The target is 3-ketoacyl-[acyl-carrier-protein] reductase beta subunit.

Target sequence: MDRVCAVFGGSRGIGRAVARLMAQRGYRLAIVARNLQGARAAAGDLGGDHLALSCDVAKEHDVQNTFEEIEKNLGRVNFLVNAAGINRDNLLVRTNAEDMLSQLHTNLLGSMLTCRAAVKTMIKQQAGSIVNVGSVAGVKGSSGQSVYSASKGGLVAFSRSLAKEVARKKIRVNVVAPVK

Starting binder sequence: MLELIPTDEDQIYFLEANKFEEFPEDVRKELIKNKGKKIKGKFKDMDLVLELLGKIEHEGSIIYVVNVRLMTEKDQ

Backbone model:
């Protein structure tokens, strides 16, 4: 059975750590990040033949192209990790709309787009796992992070709804909201 | 709450610290002591084979990565 894991936000932080663990479990990794050089460095550090790709998850065409490249080079994705995210911390009264949208687009829309692409292929396999990396800020909130918290709170709700939708297709969808 | 729906096949679970703490204390200690090795444990009347693959810490966040399956005749 193919063991293909795509990690969005996989060049640093939690995503990089997840990629390392999954590689140790015999998964072939697609390390996906905004910065291609970072993705290449992270993929190289894993050893073996892992794929590095650049993708802006907020752009539907980038996500589509990324999944096509993964399927071409590695095969159908059976484990998706969404760890891509940005924060633009500020008091709400000082936060411009562009920063509001960038956080919503990257942290929430981006995960929706990658999940949609992954579910399409996982349904064909009748198997798959998705892990969406949230934040305690999306559950409890945090001063100076109101928009970020909204994006991560939305991710929780989205993940719960999607999990119910695809459960009978043998697809698991989980969101983790780590506690500091 | 920690919800496991294990099968005979290994499944990887990503668990927040509070969900990992829902395992009985003896199971948690055994998982940590034997990181990277499969152990036998019980959870909610399920007999399981468990393996702590790792703990991810980032900016105060902790995620435990645990491999889980049902115990089979081959394990006994």
């Amino acid at each position: 059975m193919d063991r293909v894991c795509a990690v969005f936000g996989g060049s640093r932080g939690i995503g990089r750590a997840v990629a390392r663990l999954m590689a140790q479990r015999g998964y072939r990794l697609a390390i996906v990040a905004r910065n291609l050089q970072g993705a290449r460095a992270a993929a190289g550090d894993l050893g073996g033949d892992h794929l590095a790709l650049s993708c802006d998850v907020a752009k539907e065409h980038d996500v589509q192209n990324t999944f096509e490249e993964i399927e071409k080079n590695l095969g159908r994705v059976n484990f998706l990790v969404n760890a891509a995210g940005i924060n633009r911390d500020n008091l709400l009264v000082r936060t411009n709309a562009e920063d509001m949208l960038s956080q919503l687009h990257t942290n929430l829309l981006g995960s929706m787009l990658t999940c949609r692409a992954a579910v399409k292929t996982m349904i064909k396999q009748q198997a798959g796992s998705i892990v969406n990396v949230g934040s305690v800020a999306g559950v409890k909130g945090s001063s100076g992070q109101s928009v970020y918290s909204a994006s991560k709170g939305g991710l929780v709700a989205f993940s719960r709804s999607l999990a119910k939708e695809v459960a009978r297709k043998k697809i698991r969808v989980n969101v983790v909201a780590p506690v500091k | 709450m920690l919800e496991l729906i294990p099968t005979d096949e290994d499944q990887i679970y990503f668990l927040e610290a509070n969900k990992f703490e829902e395992f009985p204390e003896d199971v948690r200690k055994e998982l940590i002591k034997n990181k990277g090795k499969k152990i036998k444990g019980k959870f909610k009347d399920m007999d399981l084979v468990l393996e702590l693959l790792g703990k991810i810490e980032h900016e105060g966040s902790i995620i435990y990565v645990v491999n889980v399956r049902l115990m089979t005749e081959k394990d006994q």

All structures and binding effects described here are computed predictions, not experimental measurements.

The first mutant carries I56->Y in the binder's third strand, where isoleucine rests against the target's helical residues A17, V18 and L21. The calculation strongly disfavors it, and the starting design remains the incumbent, the best so far. No reliable bound arrangement emerges, perhaps because tyrosine is too bulky and polar for this aliphatic patch.

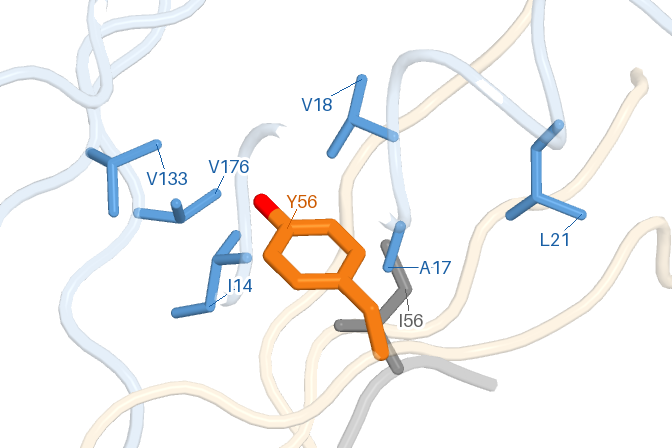
I56->Y laid onto the incumbent's pose, with the old side chain gray, the new one orange and target residues, including A17, V18 and L21, blue. These views use one predicted model apiece and draw its polar contacts as dashes; the text follows the consensus of the predictions, so the two can differ.

F14->Y adds a hydroxyl to a first-strand ring that touches target V18, F79 and V131. This is predicted to be harmless but no improvement, so the incumbent stays. Tyrosine keeps only the V131 contact and gains a backbone hydrogen bond to target N174, which may offset the lost packing.

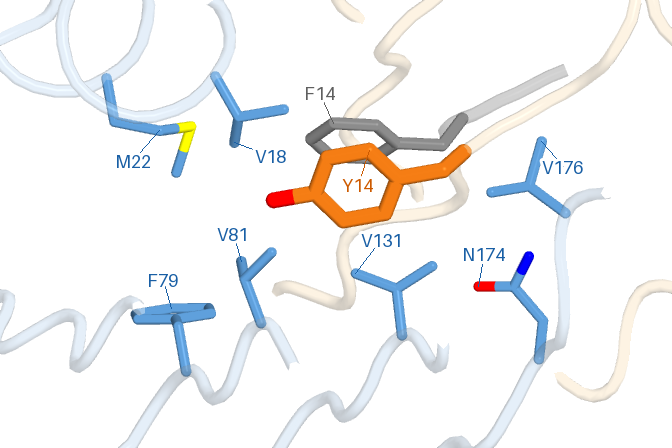
F14->Y among target V18, F79, V131 and N174.

The next mutant pairs F14->I, at that same hydrophobic patch, with E59->G, which removes a loop side chain lying against target K180. Together they are predicted to be very harmful. The binder cannot be placed with confidence. Branched isoluceine may fit poorly, or glycine may loosen the loop, but the effects cannot be separated.

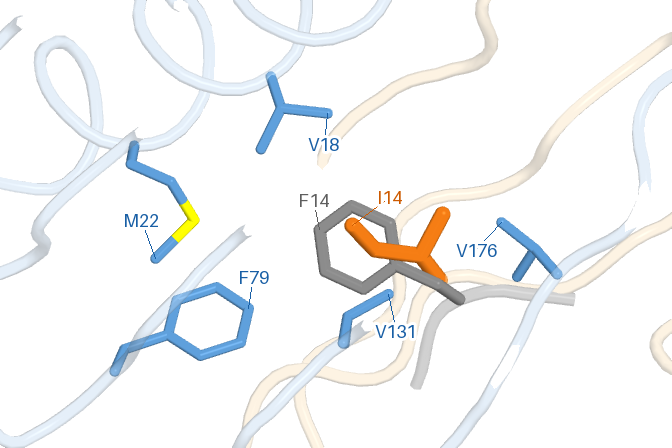
F14->I near target V18, F79 and V131.

Q11->M replaces a first-strand glutamine that only grazes target R172. The change is heavily disfavored by the calculation. Methionine does settle against R172, while binder H58 loses contact with target G13. These small shifts do not readily explain so large a penalty.

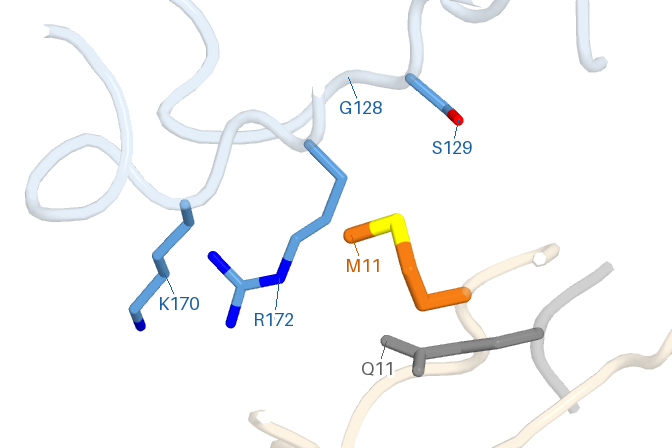
Q11->M beside target K170 and R172.

With F14->Q, an amide replaces the ring that meets target V18, F79 and V131. The predicted harm is large. No dependable complex is found, plausibly because burying an amide among nonpolar side chains costs it hydrogen bonds to water without supplying replacements.

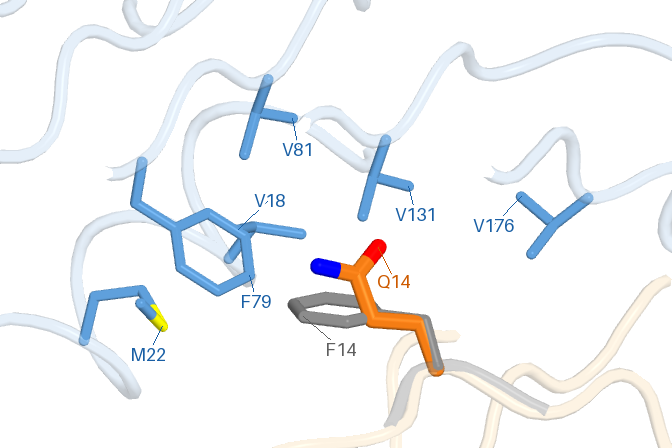
F14->Q laid onto the incumbent's pose, with target V18, F79 and V131.

E51->Y exchanges a third-strand glutamate, salt-bridged to R25 on a target helix, for a neutral aromatic residue. This mutant is strongly disfavored by the calculation. Its position on the target is uncertain, suggesting that the charge pair helps anchor the starting design or that the ring is hard to accommodate.

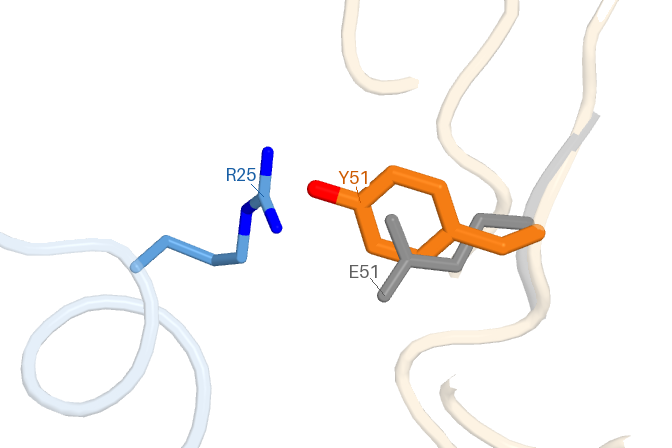
E51->Y laid onto the incumbent's pose, next to target R25.

Farther along that strand, H58->L alters a histidine lying against target G13 and I14, where a loop meets a helix. Leucine is predicted to be very harmful. The model finds no convincing way to seat the binder. Because glycine leaves the target backbone exposed, a flat, polar ring may suit this spot better than a branched hydrocarbon.

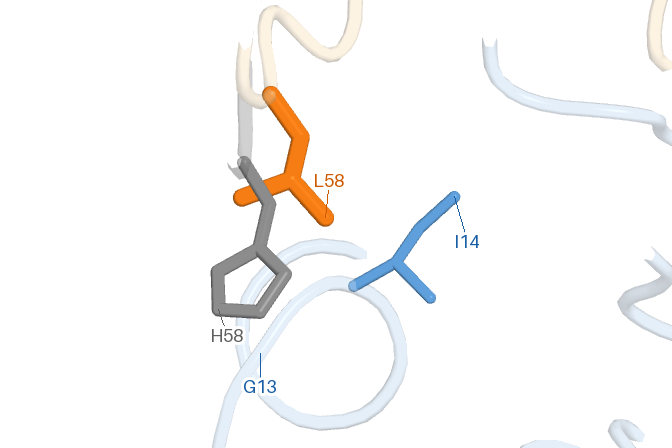
H58->L beside target G13 and I14.

V65->A trims a fourth-strand residue that touches target L21. The calculation favors it, and this mutant becomes the incumbent. Alanine still reaches L21, although binder E16 loses its hydrogen bond to the backbone of target A177. The contacts offer no clear explanation, but a smaller side chain might let the sheet sit more comfortably against the helix.

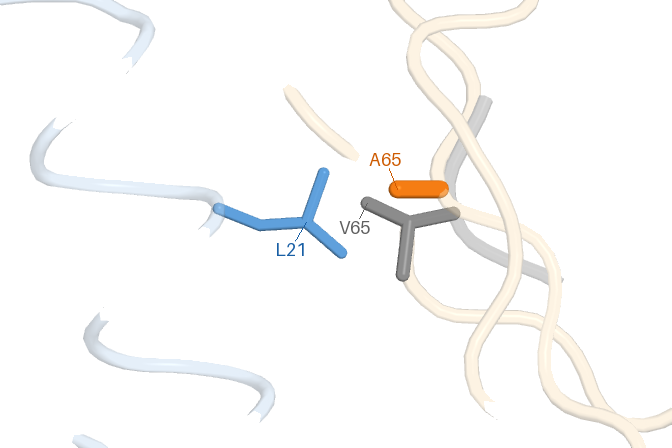
V65->A facing target L21.

On that background, I12->F enlarges a first-strand residue currently touching target M22 and F79. It is predicted to be severely harmful and is not kept. Phenylalanine meets the same partners, adding bulk without reaching anything new. Alternate residues on a strand point the same way, so it may compete for room with binder F14.

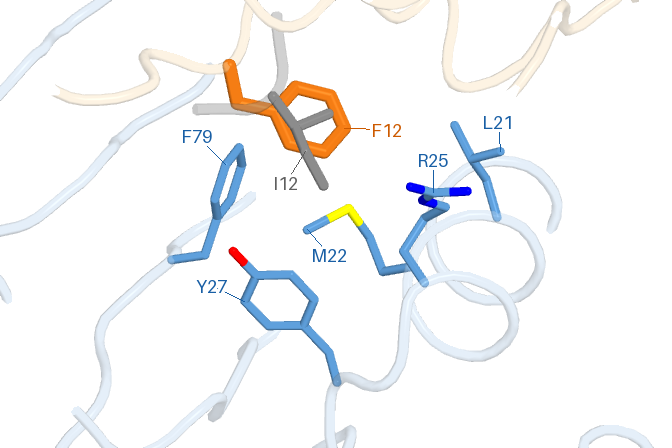
I12->F near target M22 and F79.

F14->M puts a flexible chain in place of the ring, which now contacts target V18, L21, M22, F79 and V131. The change is predicted to be helpful and joins A65 in the incumbent. Methionine retains V18, F79 and V131, reaches target V176 and forms a backbone hydrogen bond to target N174. Binder T7, D8 and Q11 also engage target K170, while binder I12 leaves M22 and the E51 salt bridge is lost. An unbranched, nonpolar chain probably adapts to this patch better than a rigid ring, without glutamine's burial cost.

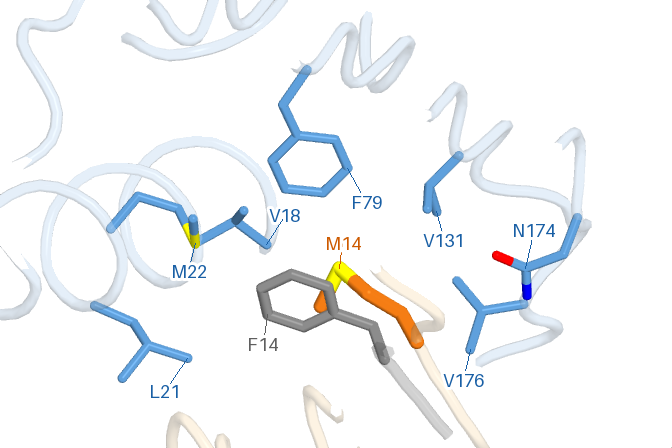
F14->M among target V18, F79, V131, N174 and V176.

I12->E and L15->M come together in the first strand. Here I12 touches target Y27 and F79 and makes a backbone hydrogen bond to S129, while L15 only brushes target V176. The calculation disfavors the pair by a wide margin. Glutamate keeps the F79 and S129 contacts, forms a salt bridge with target R3 and hydrogen bonds to Y27. Binder M15 stays peripheral, and M14 loses V176. Placing a charge beside F79 may cost more than the new bonds repay, though neither change is tested alone.

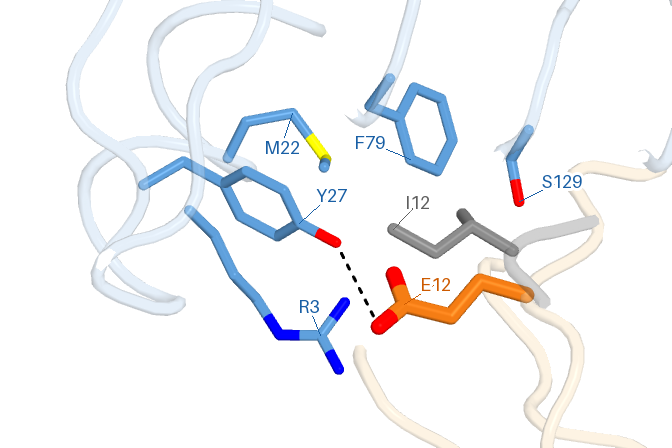
I12->E with target R3, Y27, F79 and S129.

E16->A shortens a first-strand glutamate that lies against target V176 and A177 and, in this incumbent, again hydrogen bonds to the A177 backbone. Alanine is predicted to be harmful. It scarcely reaches the target, and binder D8 and Q11 lose their polar links to target K170. Glutamate probably supplies both the length for packing and an acceptor for the backbone amide.

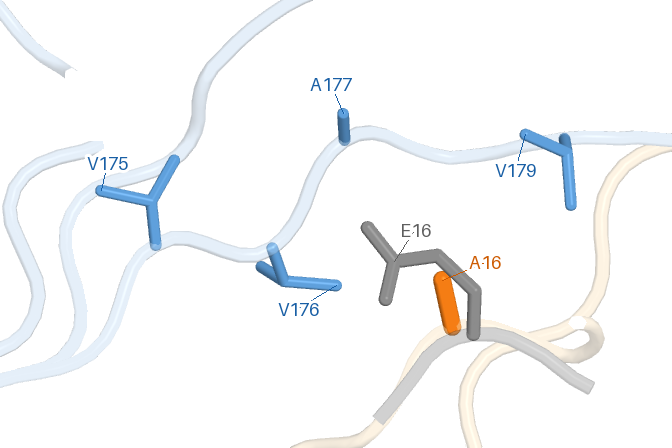
E16->A near target V176, A177 and V179.

I12->A cuts back the side chain that meets target Y27 and F79. The calculation disfavors this mutant. Alanine preserves the F79 contact and the backbone bond to target S129 but loses Y27, and binder E16 no longer packs against target A177. A methyl group likely leaves this site underfilled.

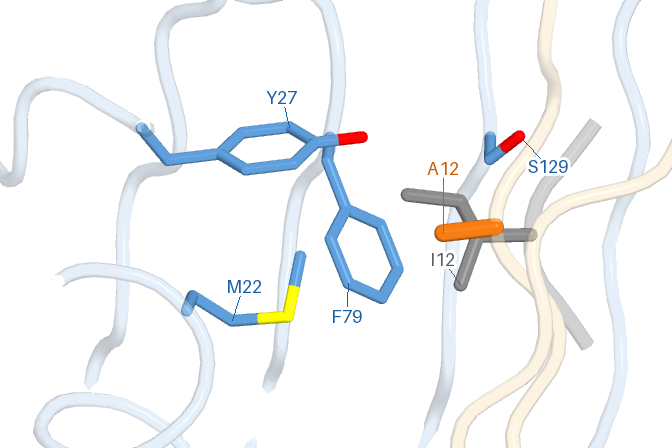
I12->A beside target Y27, F79 and S129.

Two serines enter with T7->S and E16->S. The loop threonine leans on target K170, and the glutamate engages target V176 and A177. The combination is predicted to be harmful. Binder S7 has no lasting contact, S16 only skims its neighbors, and the hydrogen bond to A177 disappears. This fits the need for reach suggested by E16->A, although the loop change may contribute.

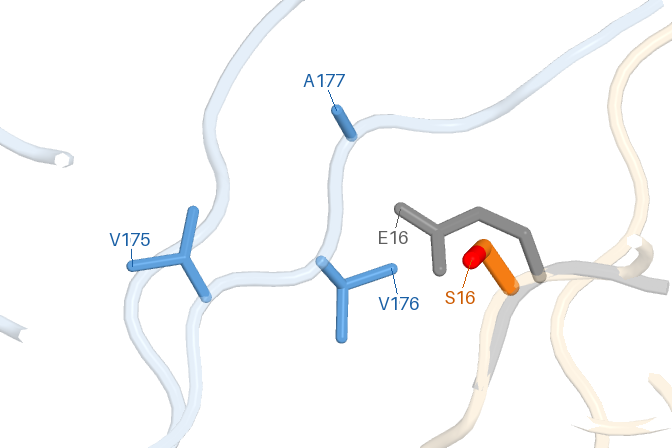
E16->S alongside target V175, V176 and A177.

I12->F now comes with Y13->L, on the incumbent carrying M14 and A65. Beforehand, I12 touches target Y27 and F79, and its strand neighbor Y13 rests on target R172. The pair is favored by the calculation, and both changes are carried forward. Binder F12 contacts target V18, M22, F79, V81 and V131 and keeps the backbone bond to S129, while L13 meets target N174. Binder M14 gives up F79 and its bond to N174, I5 gains a backbone bond to R172, and E51 regains its salt bridge. Methionine at 14 may leave room for a ring that F14 crowded, but Y13->L could also account for the gain.

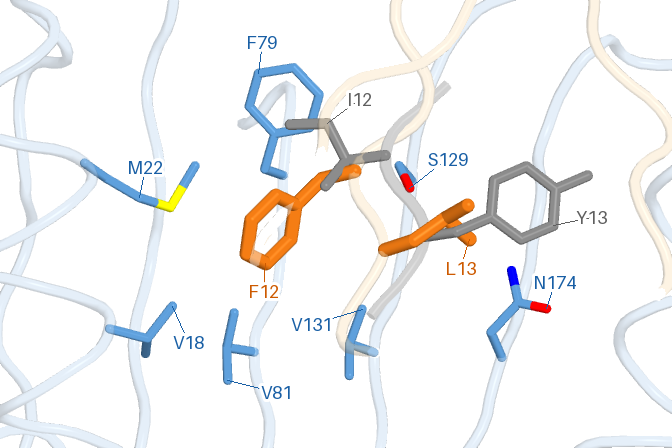
I12->F and Y13->L with target V18, M22, F79, V81, V131 and N174.

M14->F restores the original ring where methionine touches target V18, V131 and V176. The reversal is predicted to be very harmful. Phenylalanine adds target L21, M22 and F79 but drops V176, and binder F12 picks up target Y27. Binder I5, T7 and D8 lose their links to target R172 and K170. As before, rings at both 12 and 14 seem to compete for one patch.

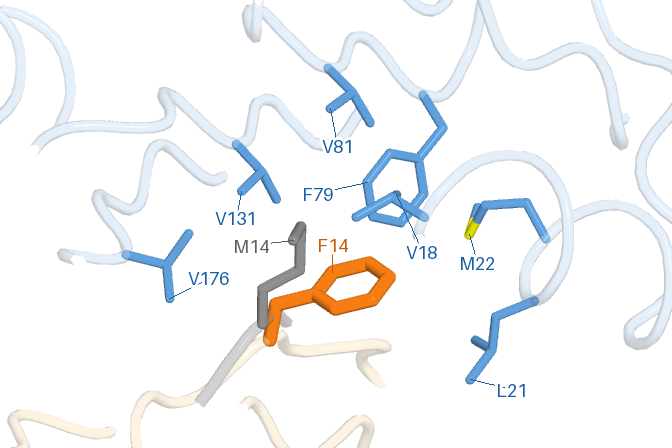
M14->F among target V18, L21, M22, F79 and V131.

H58->I places a branched hydrocarbon where histidine meets target G13 and I14. The calculation strongly disfavors it. Isoleucine touches both residues, while binder F12 loses target V81 and contacts near the binder's N-terminus rearrange. The local contacts do not explain the penalty, but the similar result with leucine suggests that histidine's shape or polarity matters.

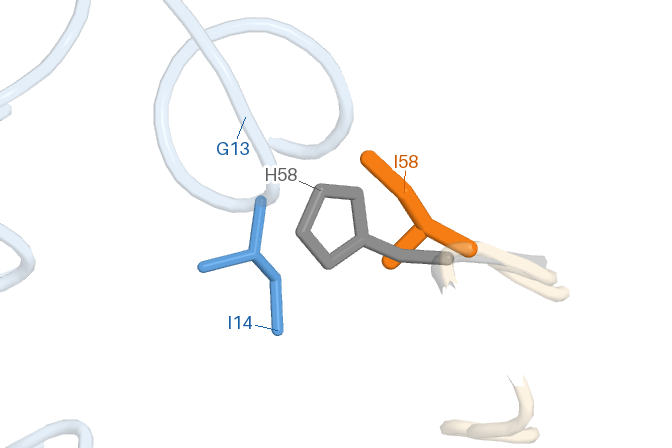
H58->I against target G13 and I14.

The best design overall carries I12->F, Y13->L, F14->M and V65->A. It is strongly favored over the start by the calculation, and its interface is modelled with confidence.

Final binder sequence: MLELIPTDEDQFLMLEANKFEEFPEDVRKELIKNKGKKIKGKFKDMDLVLELLGKIEHEGSIIYAVNVRLMTEKDQ

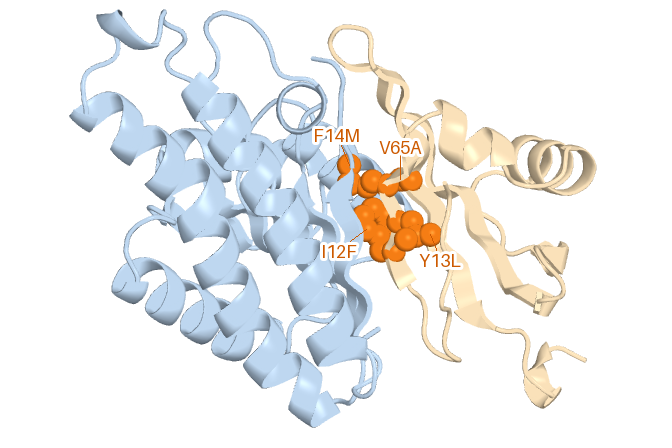
The whole final complex, with the target pale blue, the binder pale orange and side chains that differ from the start as orange spheres.

The predictions favor a binder whose first strand fills the hydrophobic patch around target V18, M22, F79, V81 and V131. The preferred combination is phenylalanine at 12, leucine at 13 and flexible methionine at 14. Avoid phenylalanine at both 12 and 14, alanine at 12, glutamine at 14 and methionine at 11. Glutamate at 12 and isoleucine at 14 are also suspect, though each appears only alongside another change.

Against the target helix, the calculation prefers modest nonpolar side chains: isoleucine over tyrosine at binder position 56, and alanine over valine at 65. Around this core it favors polar residues matched to their partners, with binder E16 reaching the backbone of target A177, E51 facing target R25, and H58 lying over target G13 and I14. Shortening E16, putting tyrosine at 51 or making position 58 a branched hydrocarbon is expected to weaken binding.